The target is the exodeoxyribonuclease VII small subunit from unclassified Elusimicrobiota.

Target sequence: MSCNNKDVGEVLVNEKISYSESFEELSKILDSIEGENVEIDSLALKVKRATELIKILRNKLKKTETEIKEIVKEFEEV

Starting nanobody binder, numbered sequentially along the chain: EVQLQASGGGFVQPGGSLRLSCAASGSTSDIYAIGWFRQAPGKEREFVSAISLIVDDVSYYADSVKGRFTISRDNSKNTVYLQMNSLRAEDTATYYCAPIGPGGYYLDGYYWGQGTQVTVSS

All structures and binding changes here are computed predictions, not measurements.

What happens to binding when the binder carries D57Y/V58A?

Prediction: It likely goes down. In the starting binder's CDR2, D57 makes a backbone hydrogen bond to target K28, and V58 rests against target E25. The candidate has no reliable modelled pose, so its contacts cannot explain the decline or single out either replacement.

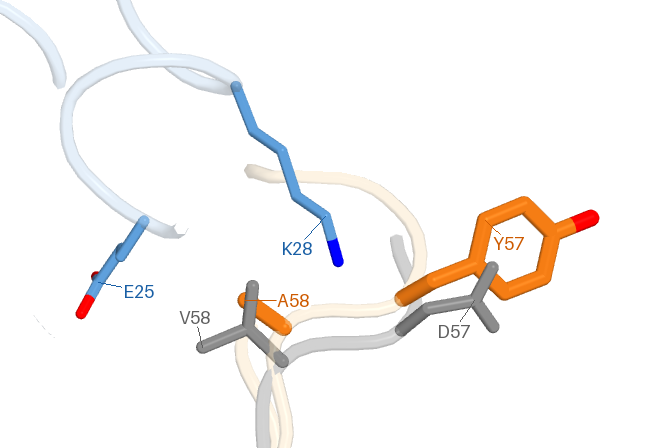
D57Y/V58A with target E25 and K28, showing old side chains in gray, new ones in orange and target residues in blue. In every panel, a dashed line is a polar contact in that particular model; the discussion ignores those that don't recur across predictions.

Does D57N/V58P make the nanobody bind the target better?

Prediction: No, it is expected to bind worse. Binder P58 still touches target E25, but N57 has no stable partner, and the hydrogen bond to target K28 is gone. That loss may matter, as may proline's restriction of the backbone.

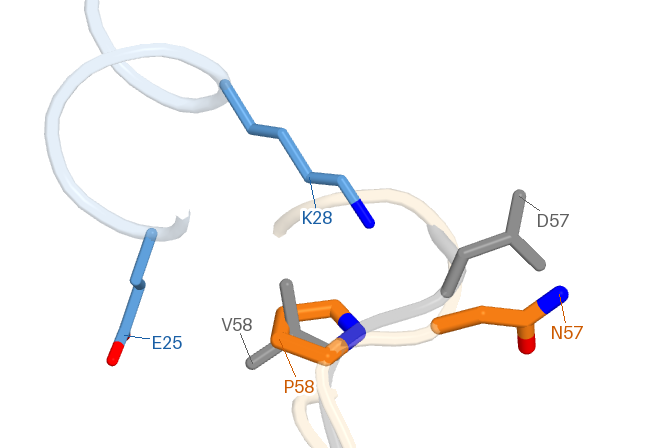
D57N/V58P with target E25 and K28.

Does I100D compromise binding?

Prediction: No, modelled binding stays about the same, and the starting design is retained. This CDR3 position trades a nonpolar contact with target V13 for a glancing one with target R49. The pose shifts, and binder Y32 meets target L45 but loses its hydrogen bonds to target E25 and R49. The contacts do not explain why this evens out.

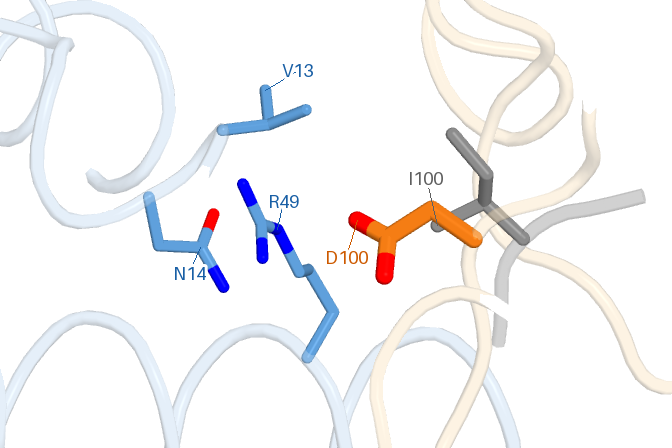
I100D with target V13, N14 and R49.

Would the V55N/P102L candidate bind better or worse than the best design so far?

Prediction: Worse, by computation. Binder N55 touches target I29 as valine did. In CDR3, P102 lies against target L45, K48 and R49, with a backbone hydrogen bond to R49, whereas leucine keeps only K48. The pose moves and binder Y32 leaves target E25. Either replacement could contribute.

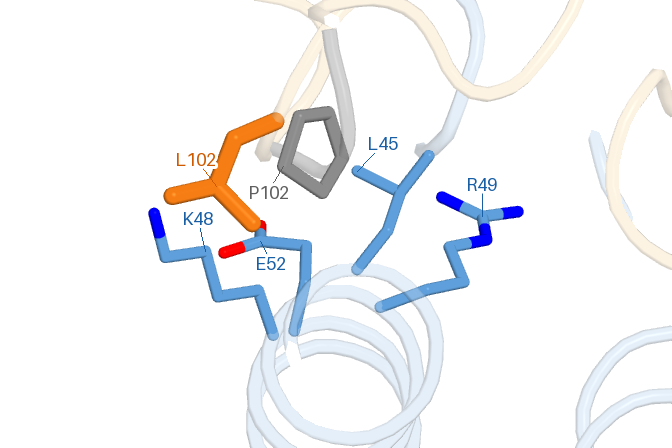
P102L with target L45, K48, R49 and E52.

Is it correct that the Y106L candidate outperforms the best design so far?

Prediction: Yes, it is predicted to bind better, and Y106L is carried forward. This CDR3 side chain moves from target K6 and E10 to N5. Binder Y110 gains a backbone hydrogen bond to target N5, and binder V58 reaches target K28. The smaller leucine may let the loop settle well enough to offset hydrogen bonds lost from binder Y32 to target R49 and binder G104 to target V13.

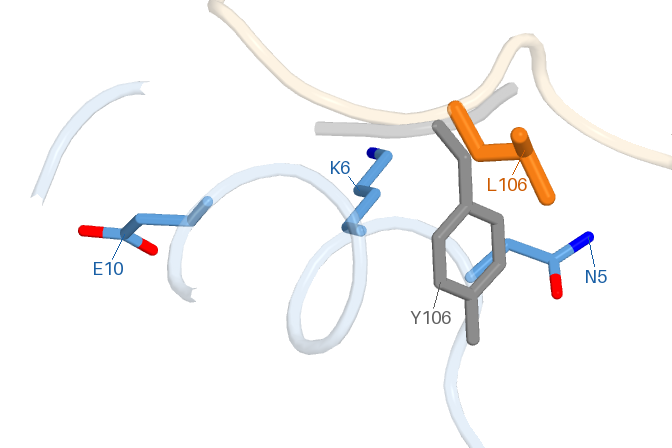
Y106L with target N5, K6 and E10.

What happens to binding when P102L alone is added?

Prediction: It likely goes down. Leucine keeps target L45 and K48 but loses proline's packing and backbone hydrogen bond with target R49. New contacts, including a backbone hydrogen bond from binder G103 to target E52, apparently fail to compensate. Proline's rigid ring may hold CDR3 in a shape that suits this helix.

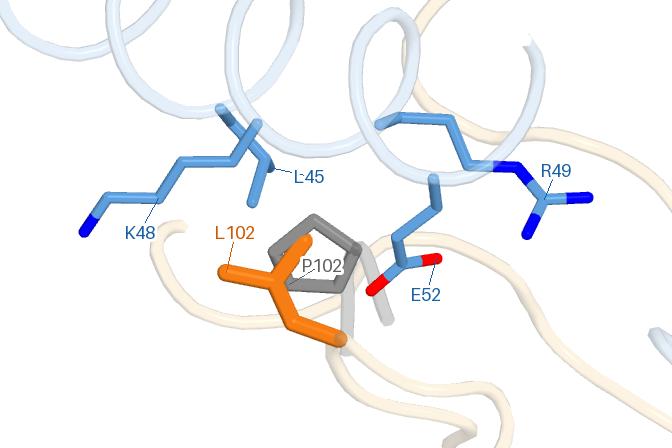
P102L with target L45, K48, R49 and E52.

Does S29M/I54L improve binding?

Prediction: No, computed binding is weaker. In CDR1, S29 only grazes target L45, while M29 reaches target D41. In CDR2, L54 keeps isoleucine's contacts with target L45 and K46 and adds R49. Binder Y32 regains its hydrogen bond to target R49, but binder V58 loses target K28. These contacts do not clearly explain the decline.

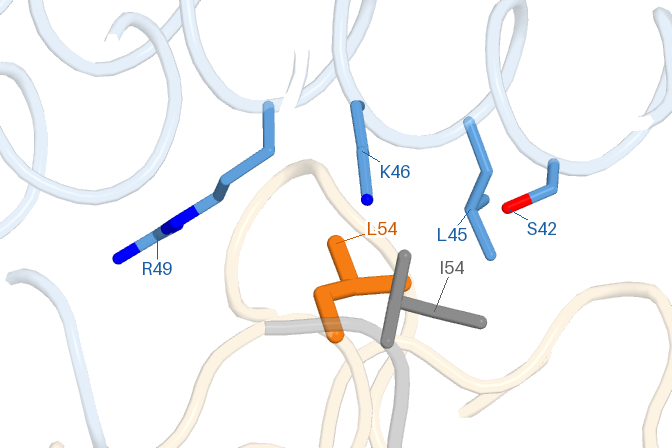
I54L with target S42, L45, K46 and R49.

Is binding compromised by L106F?

Prediction: Yes, it is expected to suffer. Phenylalanine lies against target V8 and L12 instead of N5. Those nonpolar partners suit its ring, but binder Y110 loses its hydrogen bond to target N5 and binder V58 leaves target K28. The bulkier residue may undo the arrangement that leucine allows.

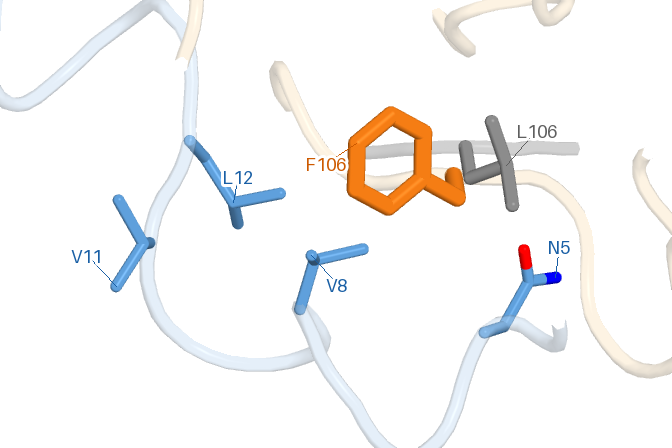
L106F with target N5, V8, V11 and L12.

Would the Y32W candidate bind better or worse than the best design so far?

Prediction: Neither; modelled binding is about the same, so Y32 stays. Tryptophan can also donate a hydrogen bond, and it preserves this CDR1 position's bond to target E25 and its packing against E25 and R49, while adding target V13. CDR3 gains contacts with target L12 and V13 but loses N5, perhaps an even trade.

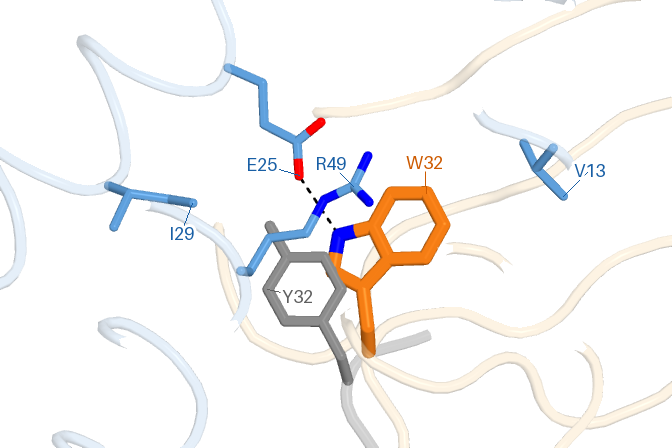
Y32W with target V13, E25, I29 and R49.

Is it fair to say that G103L/D108N outperforms the best design so far?

Prediction: Yes, predicted binding improves, and both CDR3 replacements are carried forward. Binder G103's backbone hydrogen bond to target N14 gives way to leucine packing against target E52, presumably along its side-chain carbons. Binder D108 only brushes target K6, and N108 has no lasting contact. Binder L106 and Y110 release target N5. Added packing or the removed charge could help, but neither is tested alone.

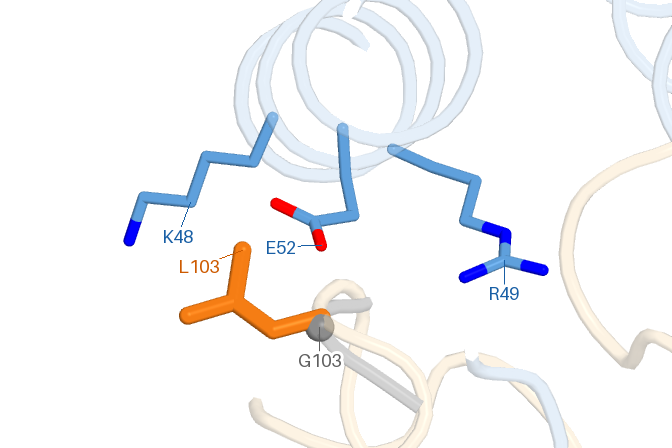
G103L with target K48, R49 and E52.

What happens to binding in the G104Q/L106H candidate?

Prediction: It likely drops. In the best design so far, binder G104 forms backbone-to-backbone hydrogen bonds with target V11 and L12, while binder L106 bonds likewise with target G9 and nestles against G9 and V11. Glutamine finds no stable partner, histidine merely skims target E10, and the pose shifts. Losing the backbone pairing is a plausible cause.

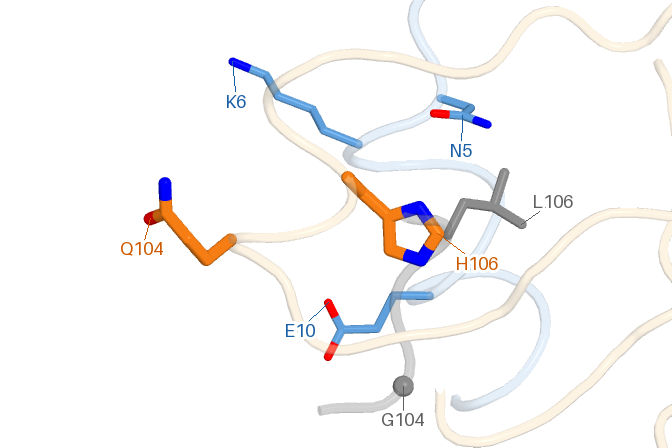
G104Q/L106H with target N5, K6 and E10, the old binder laid onto the new pose.

Does G104F make the nanobody bind better?

Prediction: No, it is predicted to bind far worse. Phenylalanine loses glycine's backbone bonds to target V11 and L12 and makes no consistent contact. The pose shifts, and binder framework residues F37 and F47 slide from target V11 to V13. Close backbone pairing here probably depends on glycine's small size and flexibility.

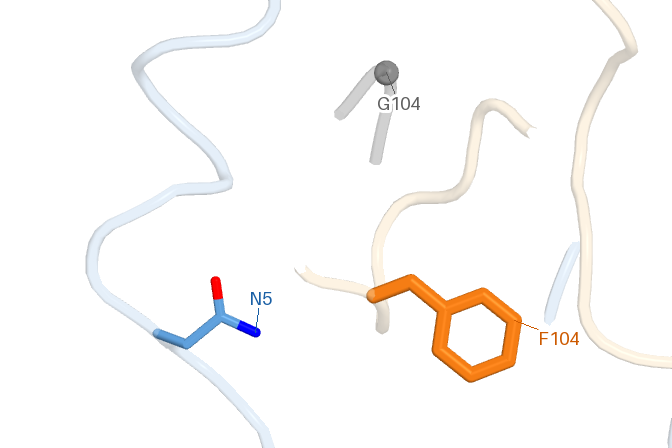
G104F with target N5, the old binder laid onto the new pose.

Does D56L/V58P compromise binding?

Prediction: Yes, computed binding falls sharply. Binder position 56 hardly reaches target K28 with either residue. Binder P58 keeps target E25, but both it and binder D57 lose packing against K28. Both candidates containing V58P fare worse, suggesting that proline suits this stretch poorly, though it is never tried alone.

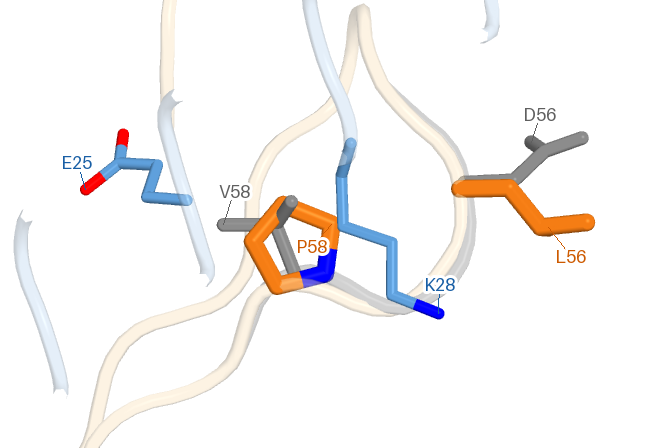
D56L/V58P with target E25 and K28.

Would V55L bind better or worse than the best design so far?

Prediction: Worse, as modelled. Binder V55 touches target K28, I29 and K46, while leucine misses K46. The pose changes, and binder D57 and V58 lose their packing against target K28. Compact valine seems to fit between these helical residues better than the longer leucine.

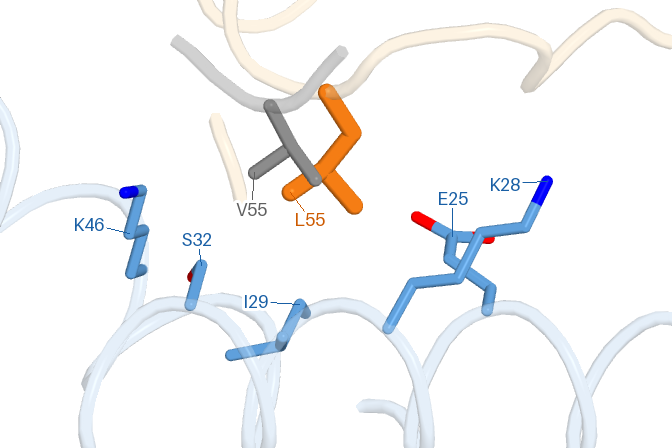
V55L with target E25, K28, I29, S32 and K46.

Is it correct that L106F, now alongside binder L103 and N108, outperforms the best design so far?

Prediction: No, its expected binding is far weaker. Phenylalanine touches target N5, giving up leucine's backbone bond to target G9 and its packing against G9 and V11. In the shifted pose, binder F47 also loses target V11 and binder V55 loses target K46. The replacement costs more than before, perhaps because it now disrupts backbone pairing.

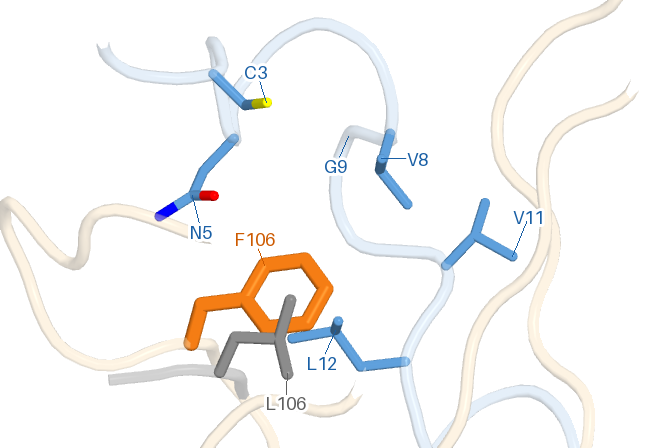
L106F with target C3, N5, V8, G9, V11 and L12.

What happens to binding with Y32F?

Prediction: It likely weakens. The ring still rests against target E25 and R49, but without the hydroxyl it cannot hydrogen-bond to E25. Tryptophan keeps that bond and is tolerated, which suggests the bond matters. Binder E44 also comes near target D7, possibly adding repulsion.

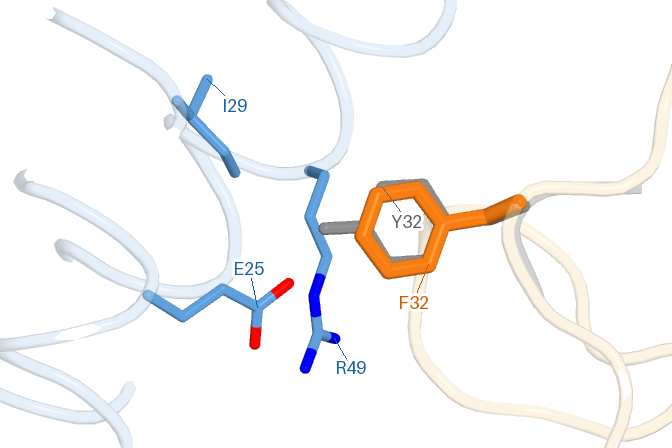
Y32F with target E25, I29 and R49.

Does S29Y strengthen binding?

Prediction: No, predicted binding is much worse. Tyrosine, like serine, only grazes target L45. The pose shifts, bringing some new contacts but costing CDR2 packing between binder V55 and target K46, and between binder D57 and V58 and target K28. The harm appears to be indirect.

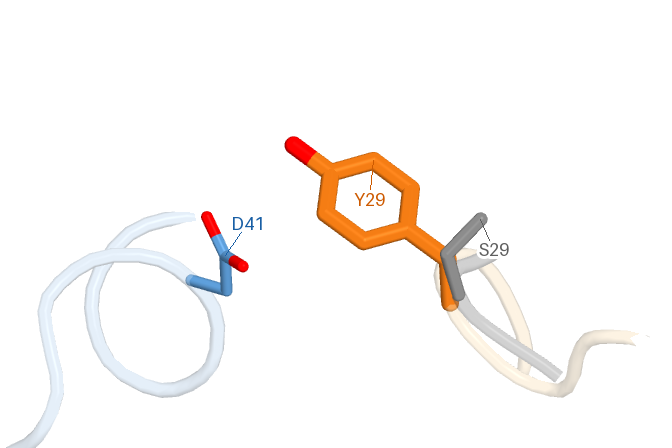
S29Y with target D41.

The best design overall carries G103L/Y106L/D108N. It is predicted to bind far better than the starting design, with moderate confidence in its modelled interface.

Final sequence: EVQLQASGGGFVQPGGSLRLSCAASGSTSDIYAIGWFRQAPGKEREFVSAISLIVDDVSYYADSVKGRFTISRDNSKNTVYLQMNSLRAEDTATYYCAPIGPLGYLLNGYYWGQGTQVTVSS

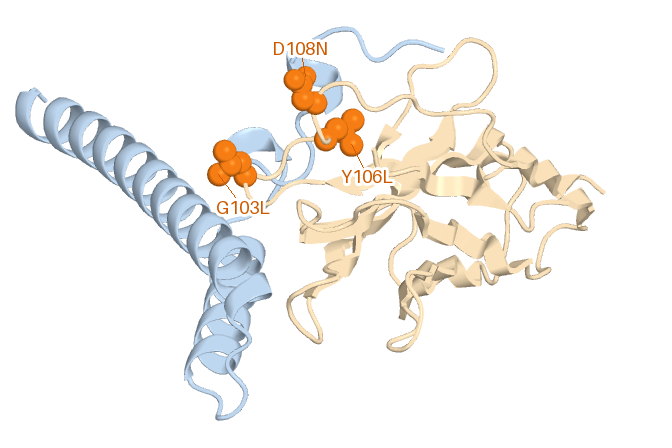
The final complex, with the target pale blue, the binder pale orange and the G103L/Y106L/D108N side chains as orange spheres.

What does this target want from a binder?

Against the target's helices, the predictions favor an aromatic hydrogen-bond donor, tyrosine or tryptophan, at binder position 32, engaging target E25 alongside framework Y60. They favor keeping CDR2's branched nonpolar I54, V55 and V58, which together cover target E25, K28, I29, L45 and K46, with binder D57 making its backbone bond to K28. Rigid binder P102 suits target L45, K48 and R49.

Along the target stretch from G9 to V13, the predictions favor backbone pairing with CDR3, using glycine at 104 and leucine at 106, while binder F37, F47 and I100 surround target V11. Binder L103 and N108 are supported only as a pair.

The binder replacements to avoid, by these predictions, are bulk at 104 or 29, an aromatic ring at 106, leucine at 55 or 102, a ring with no donor at 32 and, less certainly, proline at 58.